The target is NADH dehydrogenase [ubiquinone] 1 alpha subcomplex assembly factor 3 from Polymorphobacter arshaanensis.

Target sequence: MRPKTRRAANASRRVPNALRRASSRMLKFEPQHTDALLVEGYAGRGFVVGGNVWPEGVLVSARAVWALTALDCDAFTALETAEPAIELVLIGTGSTMQRPDLALLKALQAKGWATEFMDSRAAARTYNVLVNEGRHVAAGLLAT

Starting binder sequence: QDEEEAKEWIEYAKERLESYAKNYPNSFNLYGFEDFLKELIKELEESGFYDEEKEFKDFVKKVLEERRKQ

This is the structural model for those sequences.
């Protein structure tokens, strides 16, 4: 017997609360089955992602979130295995727009990712718009 | 040194502008990109790189004109 309301069942799912707390350095969590991770708000200098408070910076994609402390190439390596492949990395430079090092931008582009940079809150808003459009985007957001 | 860095930023900005115009016309024209272009132009002017500033402004105008024809 195949239910005709499968979409309605999916709409009731939530991000598992086992990883909602930002007090742990174990930072990866899984969203509930159909919803992409969004930057839901701000907390102090940090962000609210998937119902959890991240008191510092984050790297976020539709499927996963990690702590982010600096804008260097190593901070983005987790994106290399993303499925589907990331097409755009948004770089949030903190409370104001700052140009990142060109070497970083070129290194990310060499991985096949387009890059854009802006202040972190603008990057978070842009990330949410693009993820909701179905784009394969990630955002690395420095704390504000 | 400063001139070389300015040329690298101009190259980056040109690549991003063409990508914006070609690949992401509706998703890319929003946040921060215009601020970056304005900041770069201002920096070129304040640093005395007037030929590079004019060349960059002309490039931006050209790309935006070609986009409007789409």
């Amino acid at each position: 017997m195949r239910p005709k309301t499968r979409r309605a069942a999916n709409a009731s799912r939530r991000v598992p609360n086992a990883l909602r707390r930002a007090s742990s350095r174990m930072l990866k969590f899984e969203p509930q089955h159909t919803d992409a991770l969004l930057v839901e708000g701000y907390a102090g200098r940090g962000f609210v992602v998937g119902g959890n408070v991240w008191p510092e910076g984050v790297l976020v994609s539709a499927r996963a979130v990690w702590a982010l402390t600096a804008l260097d190439c190593d901070a983005f390596t987790a994106l290399e295995t993303a499925e589907p492949a990331i097409e755009l990395v948004l770089i949030g430079t903190g409370s104001t727009m700052q140009r990142p090092d060109l070497a970083l931008l070129k290194a990310l582009q060499a991985k096949g990712w387009a890059t854009e940079f802006m202040d972190s809150r603008a990057a978070a808003r842009t990330y949410n718009v693009l993820v909701n459009e179905g784009r394969h985007v990630a955002a690395g957001l420095l704390a504000t | 040194q400063d001139e070389e860095e300015a040329k690298e930023w101009i190259e980056y900005a040109k690549e991003r502008l063409e990508s914006y115009a070609k690949n992401y016309p509706n998703s890319f024209n929003l946040y921060g990109f215009e601020d970056f272009l304005k900041e770069l132009i201002k920096e070129l002017e304040e640093s005395g790189f007037y030929d590079e500033e004019k060349e960059f402004k002309d490039f931006v105008k050209k790309v935006l004109e070609e986009r409007r024809k789409q």

Every structure and outcome here is computed by a model, not measured in an assay.

The first trial makes the edit Y31N. Think of it as neutral for predicted binding compared with the reference, the best design so far. The binder's loop residue Tyr31 lies against the target's Ala122 and Thr126, while the smaller Asn keeps no lasting contact, so the ring seems dispensable. The starting design remains the reference.

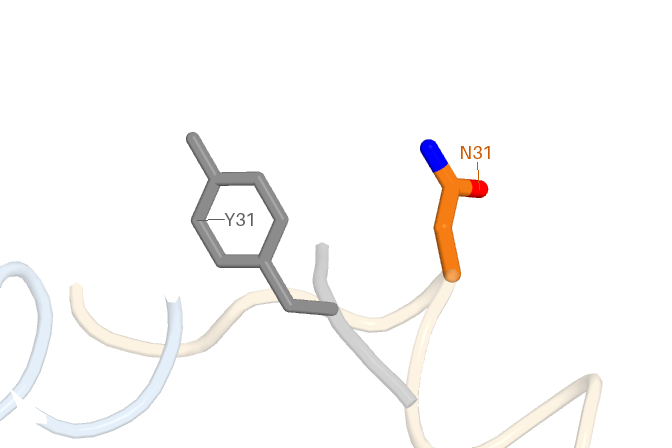
Y31N, with no target residue near enough to draw; in close-ups the old side chain is gray, the new one orange and the target blue. Dashes in these pictures mark polar contacts in a single prediction; the description keeps to bonds found in a majority of the models.

Relative to the reference, E43D is predicted to bind better. Glu43, on the binder's second helix, forms a salt bridge with the target's loop residue Arg99. Asp keeps the bridge and also packs against the arginine, so the shorter acid may hold it more snugly. The edit is kept, although a hydrogen bond from binder Tyr12 to target Thr115 disappears.

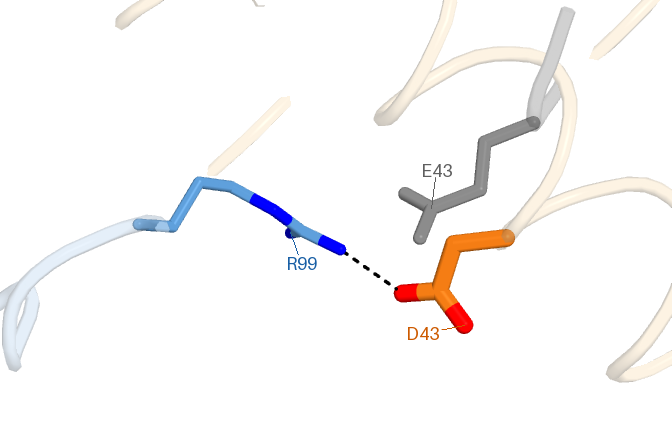
E43D beside target Arg99.

The predicted effect of Y31I on binding is neutral. The binder's Tyr31, now resting on target Glu116 and Thr126, gives way to an Ile with no persistent contact. Like Asn, it suggests that this position contributes little, and it is not adopted.

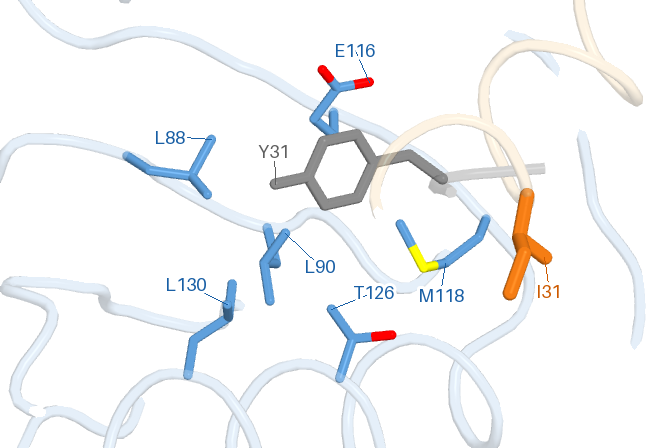
Y31I near target Glu116, Met118 and Thr126.

Q1M and F33L are examined together, and the result is a predicted gain in binding. Met1 at the binder's tip only grazes target Arg99, and position 33 in the second helix has no stable target contact with either residue. Binder Tyr12 recovers its hydrogen bond to Thr115 and packs on Gln109, while binder Arg16 packs on Glu116. The benefit may be indirect and cannot be assigned to either edit. Both are carried forward.

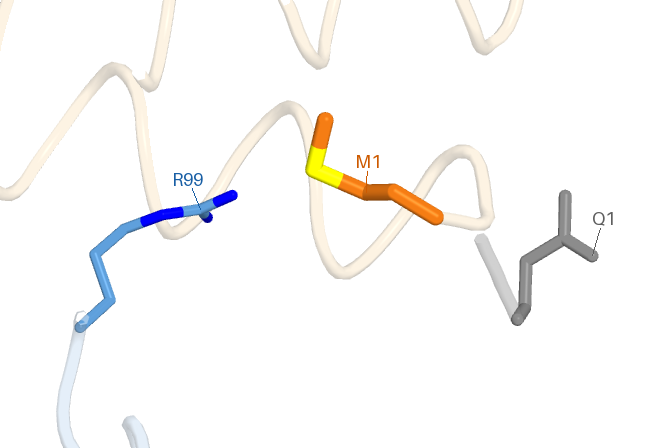
Q1M beside target Arg99.

Think of Y12R with E15L as a large downgrade to predicted binding. Tyr12, on the binder's first helix, covers the target's Leu102, Leu105, Gln109 and Phe117 and hydrogen-bonds to Thr115, whereas its neighbor Glu15 merely brushes Gln109. The model cannot place the variant confidently. Putting a charge on a largely hydrophobic patch is the likelier cause, and the pair is discarded.

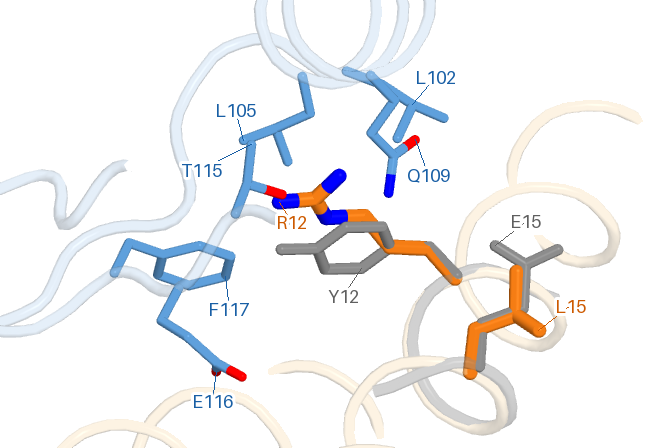
Y12R and E15L near target Leu102, Leu105, Gln109 and Phe117.

Relative to the reference, F36E is expected to bind far worse. Phe36, on the binder's second helix, presses against target Arg99 and Phe117. Glu could in principle pair with the arginine, yet no reliable pose emerges, which suggests that the site needs a nonpolar surface more than another acid. Phe36 stays.

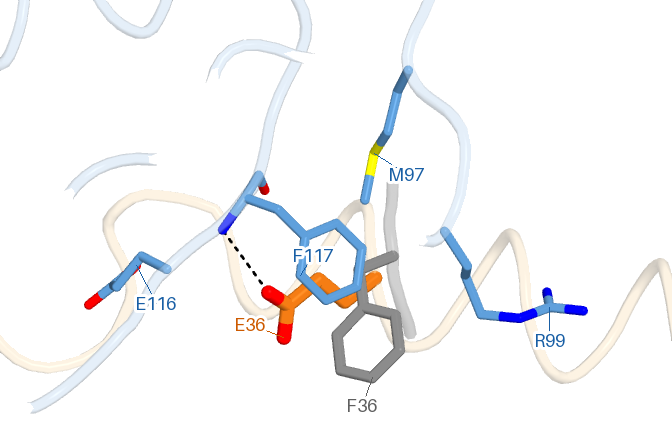
F36E near target Met97, Arg99 and Phe117.

The predicted effect of Y12K with E39L is strongly negative, and both are dropped. The edits remove the binder's Tyr12 ring from the hydrophobic patch and the acid of Glu39, which rests on target Met97 and forms a salt bridge with Arg99. The variant has no dependable pose, and either loss could contribute.

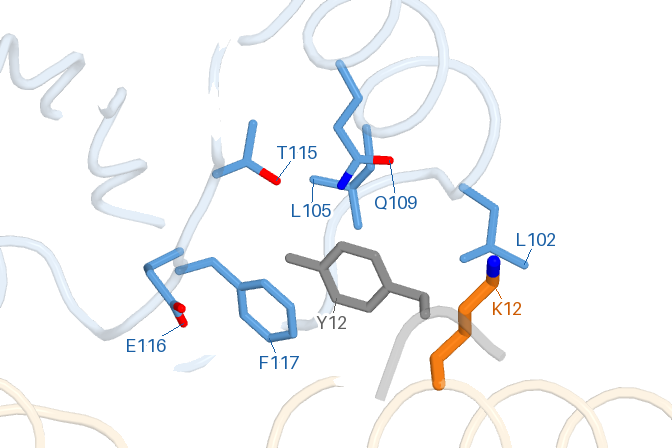
Y12K near target Leu102, Leu105 and Phe117.

Binding is next examined for R16S, and the model predicts a loss. Arg16, on the binder's first helix, lies along the target's strand residue Glu116 and forms a salt bridge with it. Ser is short and uncharged, and only skims Thr115. Reach and positive charge appear useful here, so Arg16 remains.

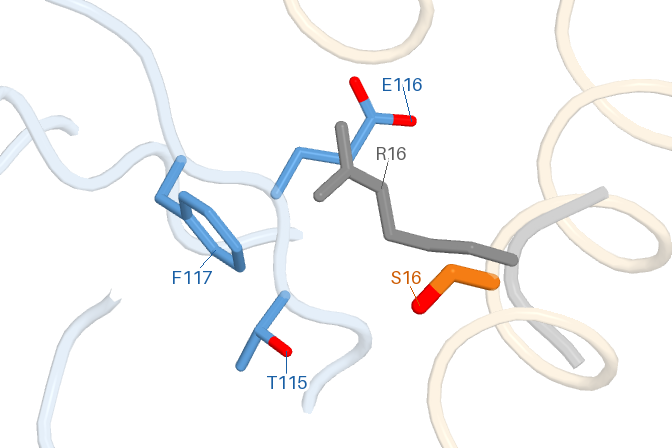
R16S beside target Thr115, Glu116 and Phe117.

Think of S19R as an upgrade to predicted binding. The binder's Ser19, a helical turn beyond Arg16, makes no sustained target contact. Arg reaches the strand, packing on Ala114, hydrogen-bonding to the Thr115 backbone and forming a salt bridge with Glu116. Its long, charged side chain seems well matched to this edge of the target. Binder Phe28 also settles on Glu116 and Thr126, and the variant becomes the reference.

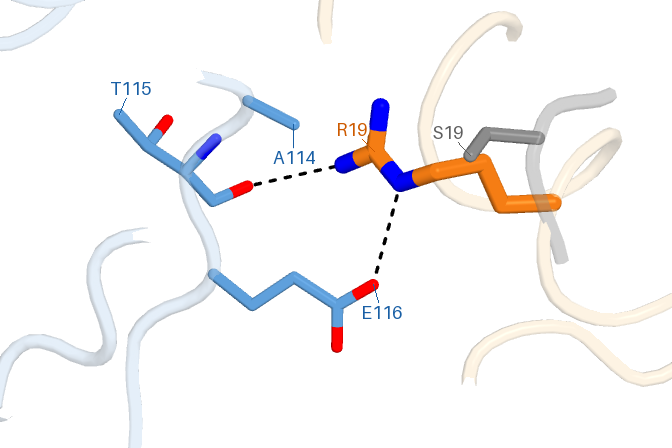
S19R beside target Ala114, Thr115 and Glu116.

Relative to the reference, E8Q with R19L is predicted to bind worse. At binder position 8, Gln preserves packing on target Leu102 but gives up the salt bridge from Glu to Lys106. Leu19 retains none of the arginine's strand contacts. Each edit removes a charge pair, so their shares are unclear, and neither is kept.

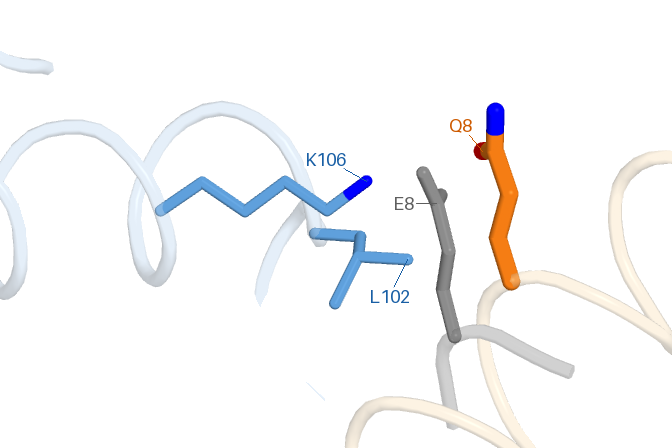
E8Q beside target Leu102 and Lys106.

The predicted effect of E5F with Y24D is strongly negative. The binder's Glu5 scarcely meets target Leu102, but its loop residue Tyr24 packs on Arg135 and hydrogen-bonds to both Glu87 and Arg135. The variant cannot be positioned with confidence. Asp lacks the ring's reach and may repel Glu87, though Phe5 could also be responsible. The reference stands.

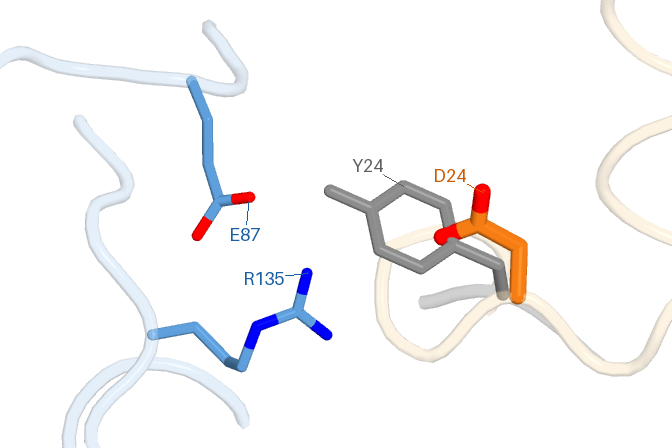
Y24D near target Glu87 and Arg135.

For Y12W with F28N, the result is a large predicted loss of binding. The binder's Trp12 still covers the hydrophobic patch but lacks the tyrosine's hydrogen bonds to target Thr115. In the binder's loop, Asn28 gives up the packing of Phe on Glu116 and Thr126, and the bridge from Arg19 to Glu116 also disappears. Covering the patch is apparently not enough to sustain this variant, which is set aside.

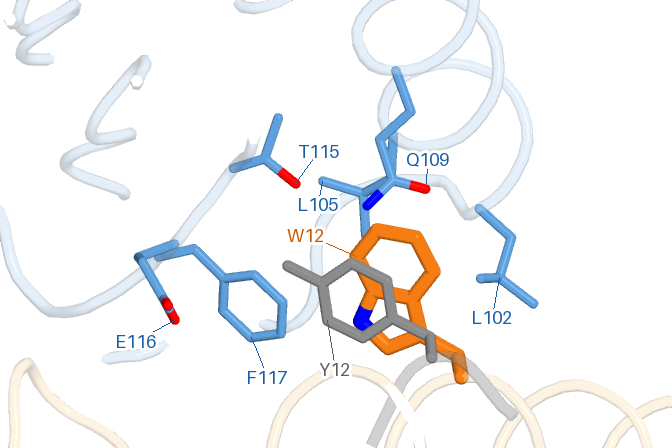
Y12W near target Leu105, Gln109, Thr115 and Phe117.

Think of F28Y with D35A as neutral for predicted binding. The binder's Tyr28 adds a hydrogen bond to target Glu116 but leaves Thr126, perhaps an even trade. Position 35 in the second helix has only glancing contact with Met97 as either Asp or Ala. The reference is unchanged.

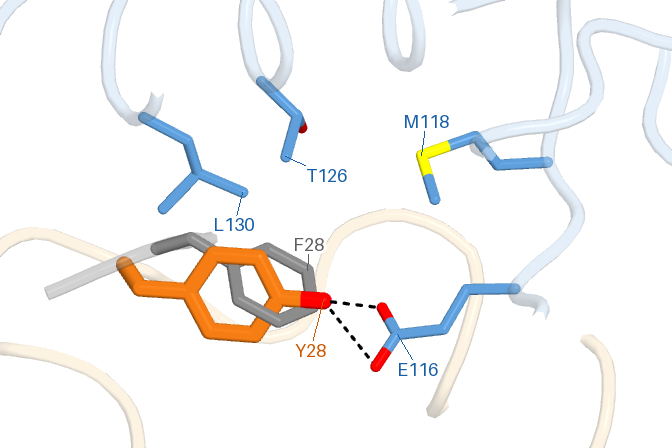
F28Y near target Glu116, Met118, Thr126 and Leu130.

Relative to the reference, P25L with F28Q is expected to bind better. Binder Pro25 lies on target Leu88 and Leu130, whereas Leu25 lies on Glu116, and Gln28 loses the ring's contacts. Nearby, binder Tyr24 gains packing on Leu88 and a backbone hydrogen bond to Arg135, and Asn26 bonds to Glu133. Removing the rigid proline may let the loop settle differently, although the edits are not tested separately. Both are kept. Since Phe28 can be spared here, Trp12 becomes the stronger suspect in the Y12W and F28N pair.

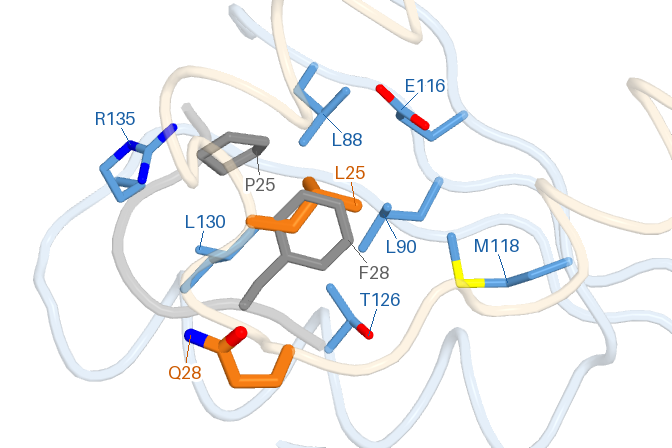
P25L and F28Q near target Leu88, Glu116, Thr126, Leu130 and Arg135.

The predicted effect of E39L with L40A is strongly negative. The binder's Leu39 packs on target Met97, Arg99 and Phe117 but cannot form the salt bridge to Arg99. Leu40 hardly reaches the target, so shrinking it may instead disturb the binder's own packing. Binder Trp9 also loses Leu102 and Leu105. The added nonpolar contact does not appear to compensate, and the pair is rejected.

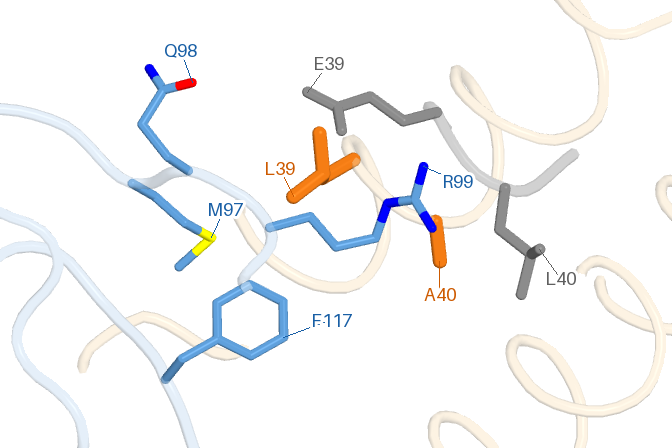
E39L and L40A near target Met97, Arg99 and Phe117.

Binding is examined for E8L, and the prediction is parity with the reference. The binder's Glu8 packs on target Leu102, and Leu does the same while also touching Lys106. The acid thus seems optional, pointing to R19L as the likelier cost in the E8Q and R19L pair. Glu8 is retained.

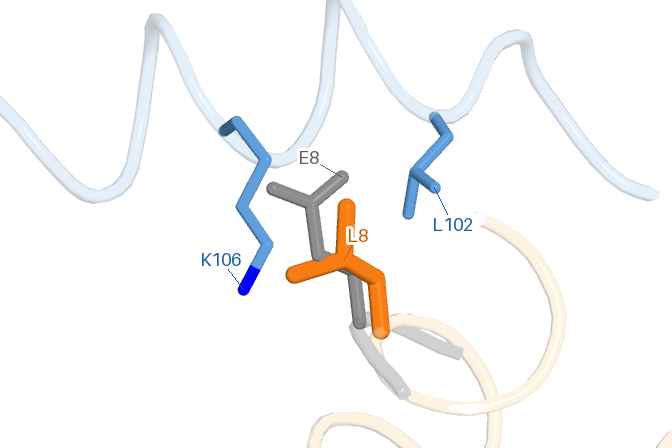
E8L beside target Leu102 and Lys106.

Think of E15Q with N29I as neutral for predicted binding. Binder residue 15 sits at the fringe of target Gln109 with or without its charge, and loop residue 29 has no consistent target contact in either form. Both appear peripheral, and neither edit is adopted.

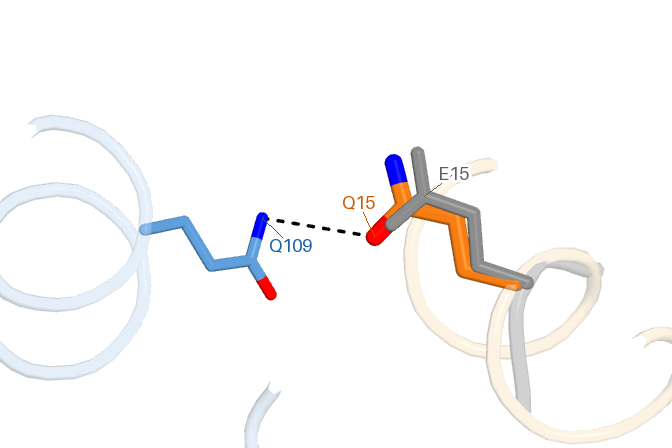
E15Q beside target Gln109.

Relative to the reference, Y12K is predicted to bind far worse. Lys replaces the binder ring that packs on target Leu105, Gln109 and Phe117 and the hydroxyl that bonds to Thr115, and no trustworthy pose remains. This edit alone is enough to undo the modelled interface, supporting the view that the site wants both ring and hydroxyl. Tyr12 stays.

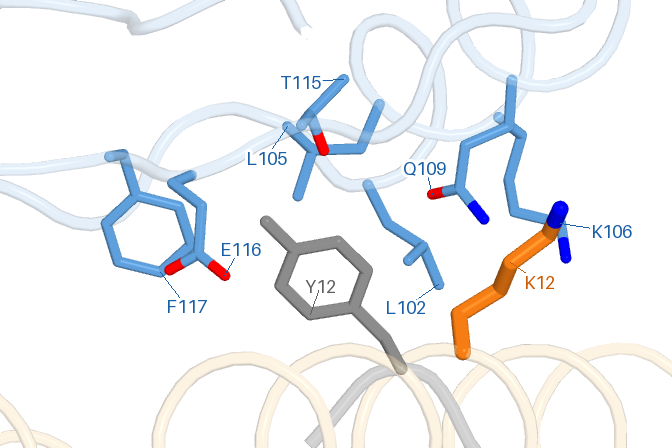
Y12K near target Leu105, Gln109, Thr115 and Phe117.

The predicted effect of R19K on binding is negative. Lys keeps the positive charge but only brushes target Ala114, losing the Thr115 backbone hydrogen bond and the Glu116 salt bridge. Binder Arg16 and Asn26 also lose hydrogen bonds. As Ser and Leu make no lasting contact here either, arginine's reach and broad hydrogen-bonding group probably matter beyond its charge. Arg19 is retained.

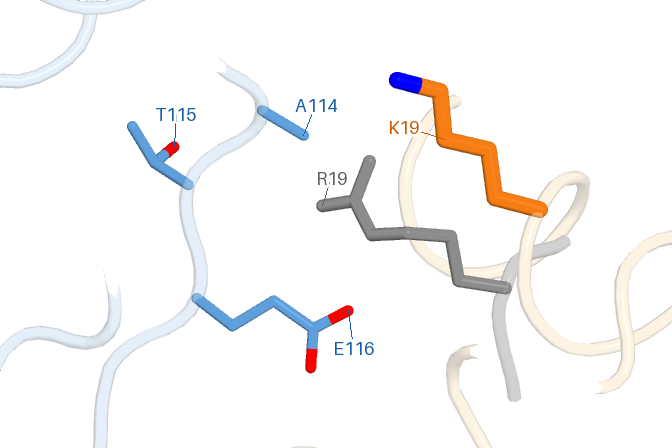
R19K beside target Ala114, Thr115 and Glu116.

The best design carries Q1M, S19R, P25L, F28Q, F33L and E43D. It has a confidently modelled interface and is predicted to bind far better than the starting design.

Final binder sequence: MDEEEAKEWIEYAKERLERYAKNYLNSQNLYGLEDFLKELIKDLEESGFYDEEKEFKDFVKKVLEERRKQ

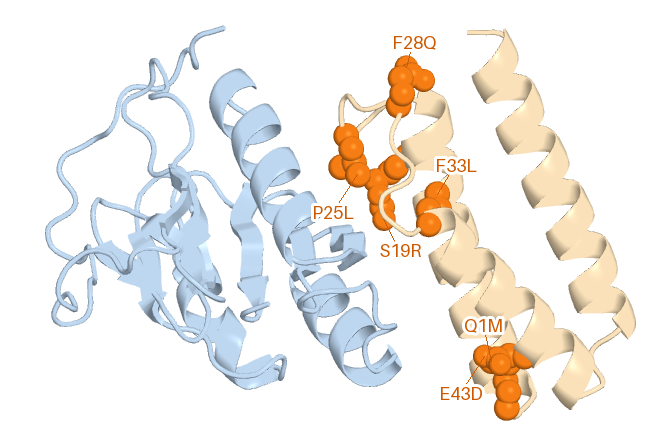
The final complex, with the target pale blue, the binder pale orange and side chains that differ from the start as orange spheres.

The predictions favor a binder that covers the target's Leu102, Leu105 and Phe117 with aromatic side chains: Tyr12, which also bonds to Thr115, Phe36, and Trp9, whose role is inferred from contacts alone. Around these, they favor complementary charges, with binder Arg16 and Arg19 facing target Glu116, and binder Glu39 and the short Asp43 facing target Arg99. In the binder's loop, they favor Leu25 with Gln28, in an arrangement that sets Tyr24 against target Leu88 and Arg135 and Asn26 against Glu133. Binder positions 8, 15, 29, 31 and 35 appear tolerant of the edits tried. The predictions argue against charged residues at binder positions 12 and 36 and against replacing either arginine, even with Lys at 19. Less certainly, because the evidence comes from paired edits, they also disfavor Trp at 12, Asp at 24 and loss of the acid at 39.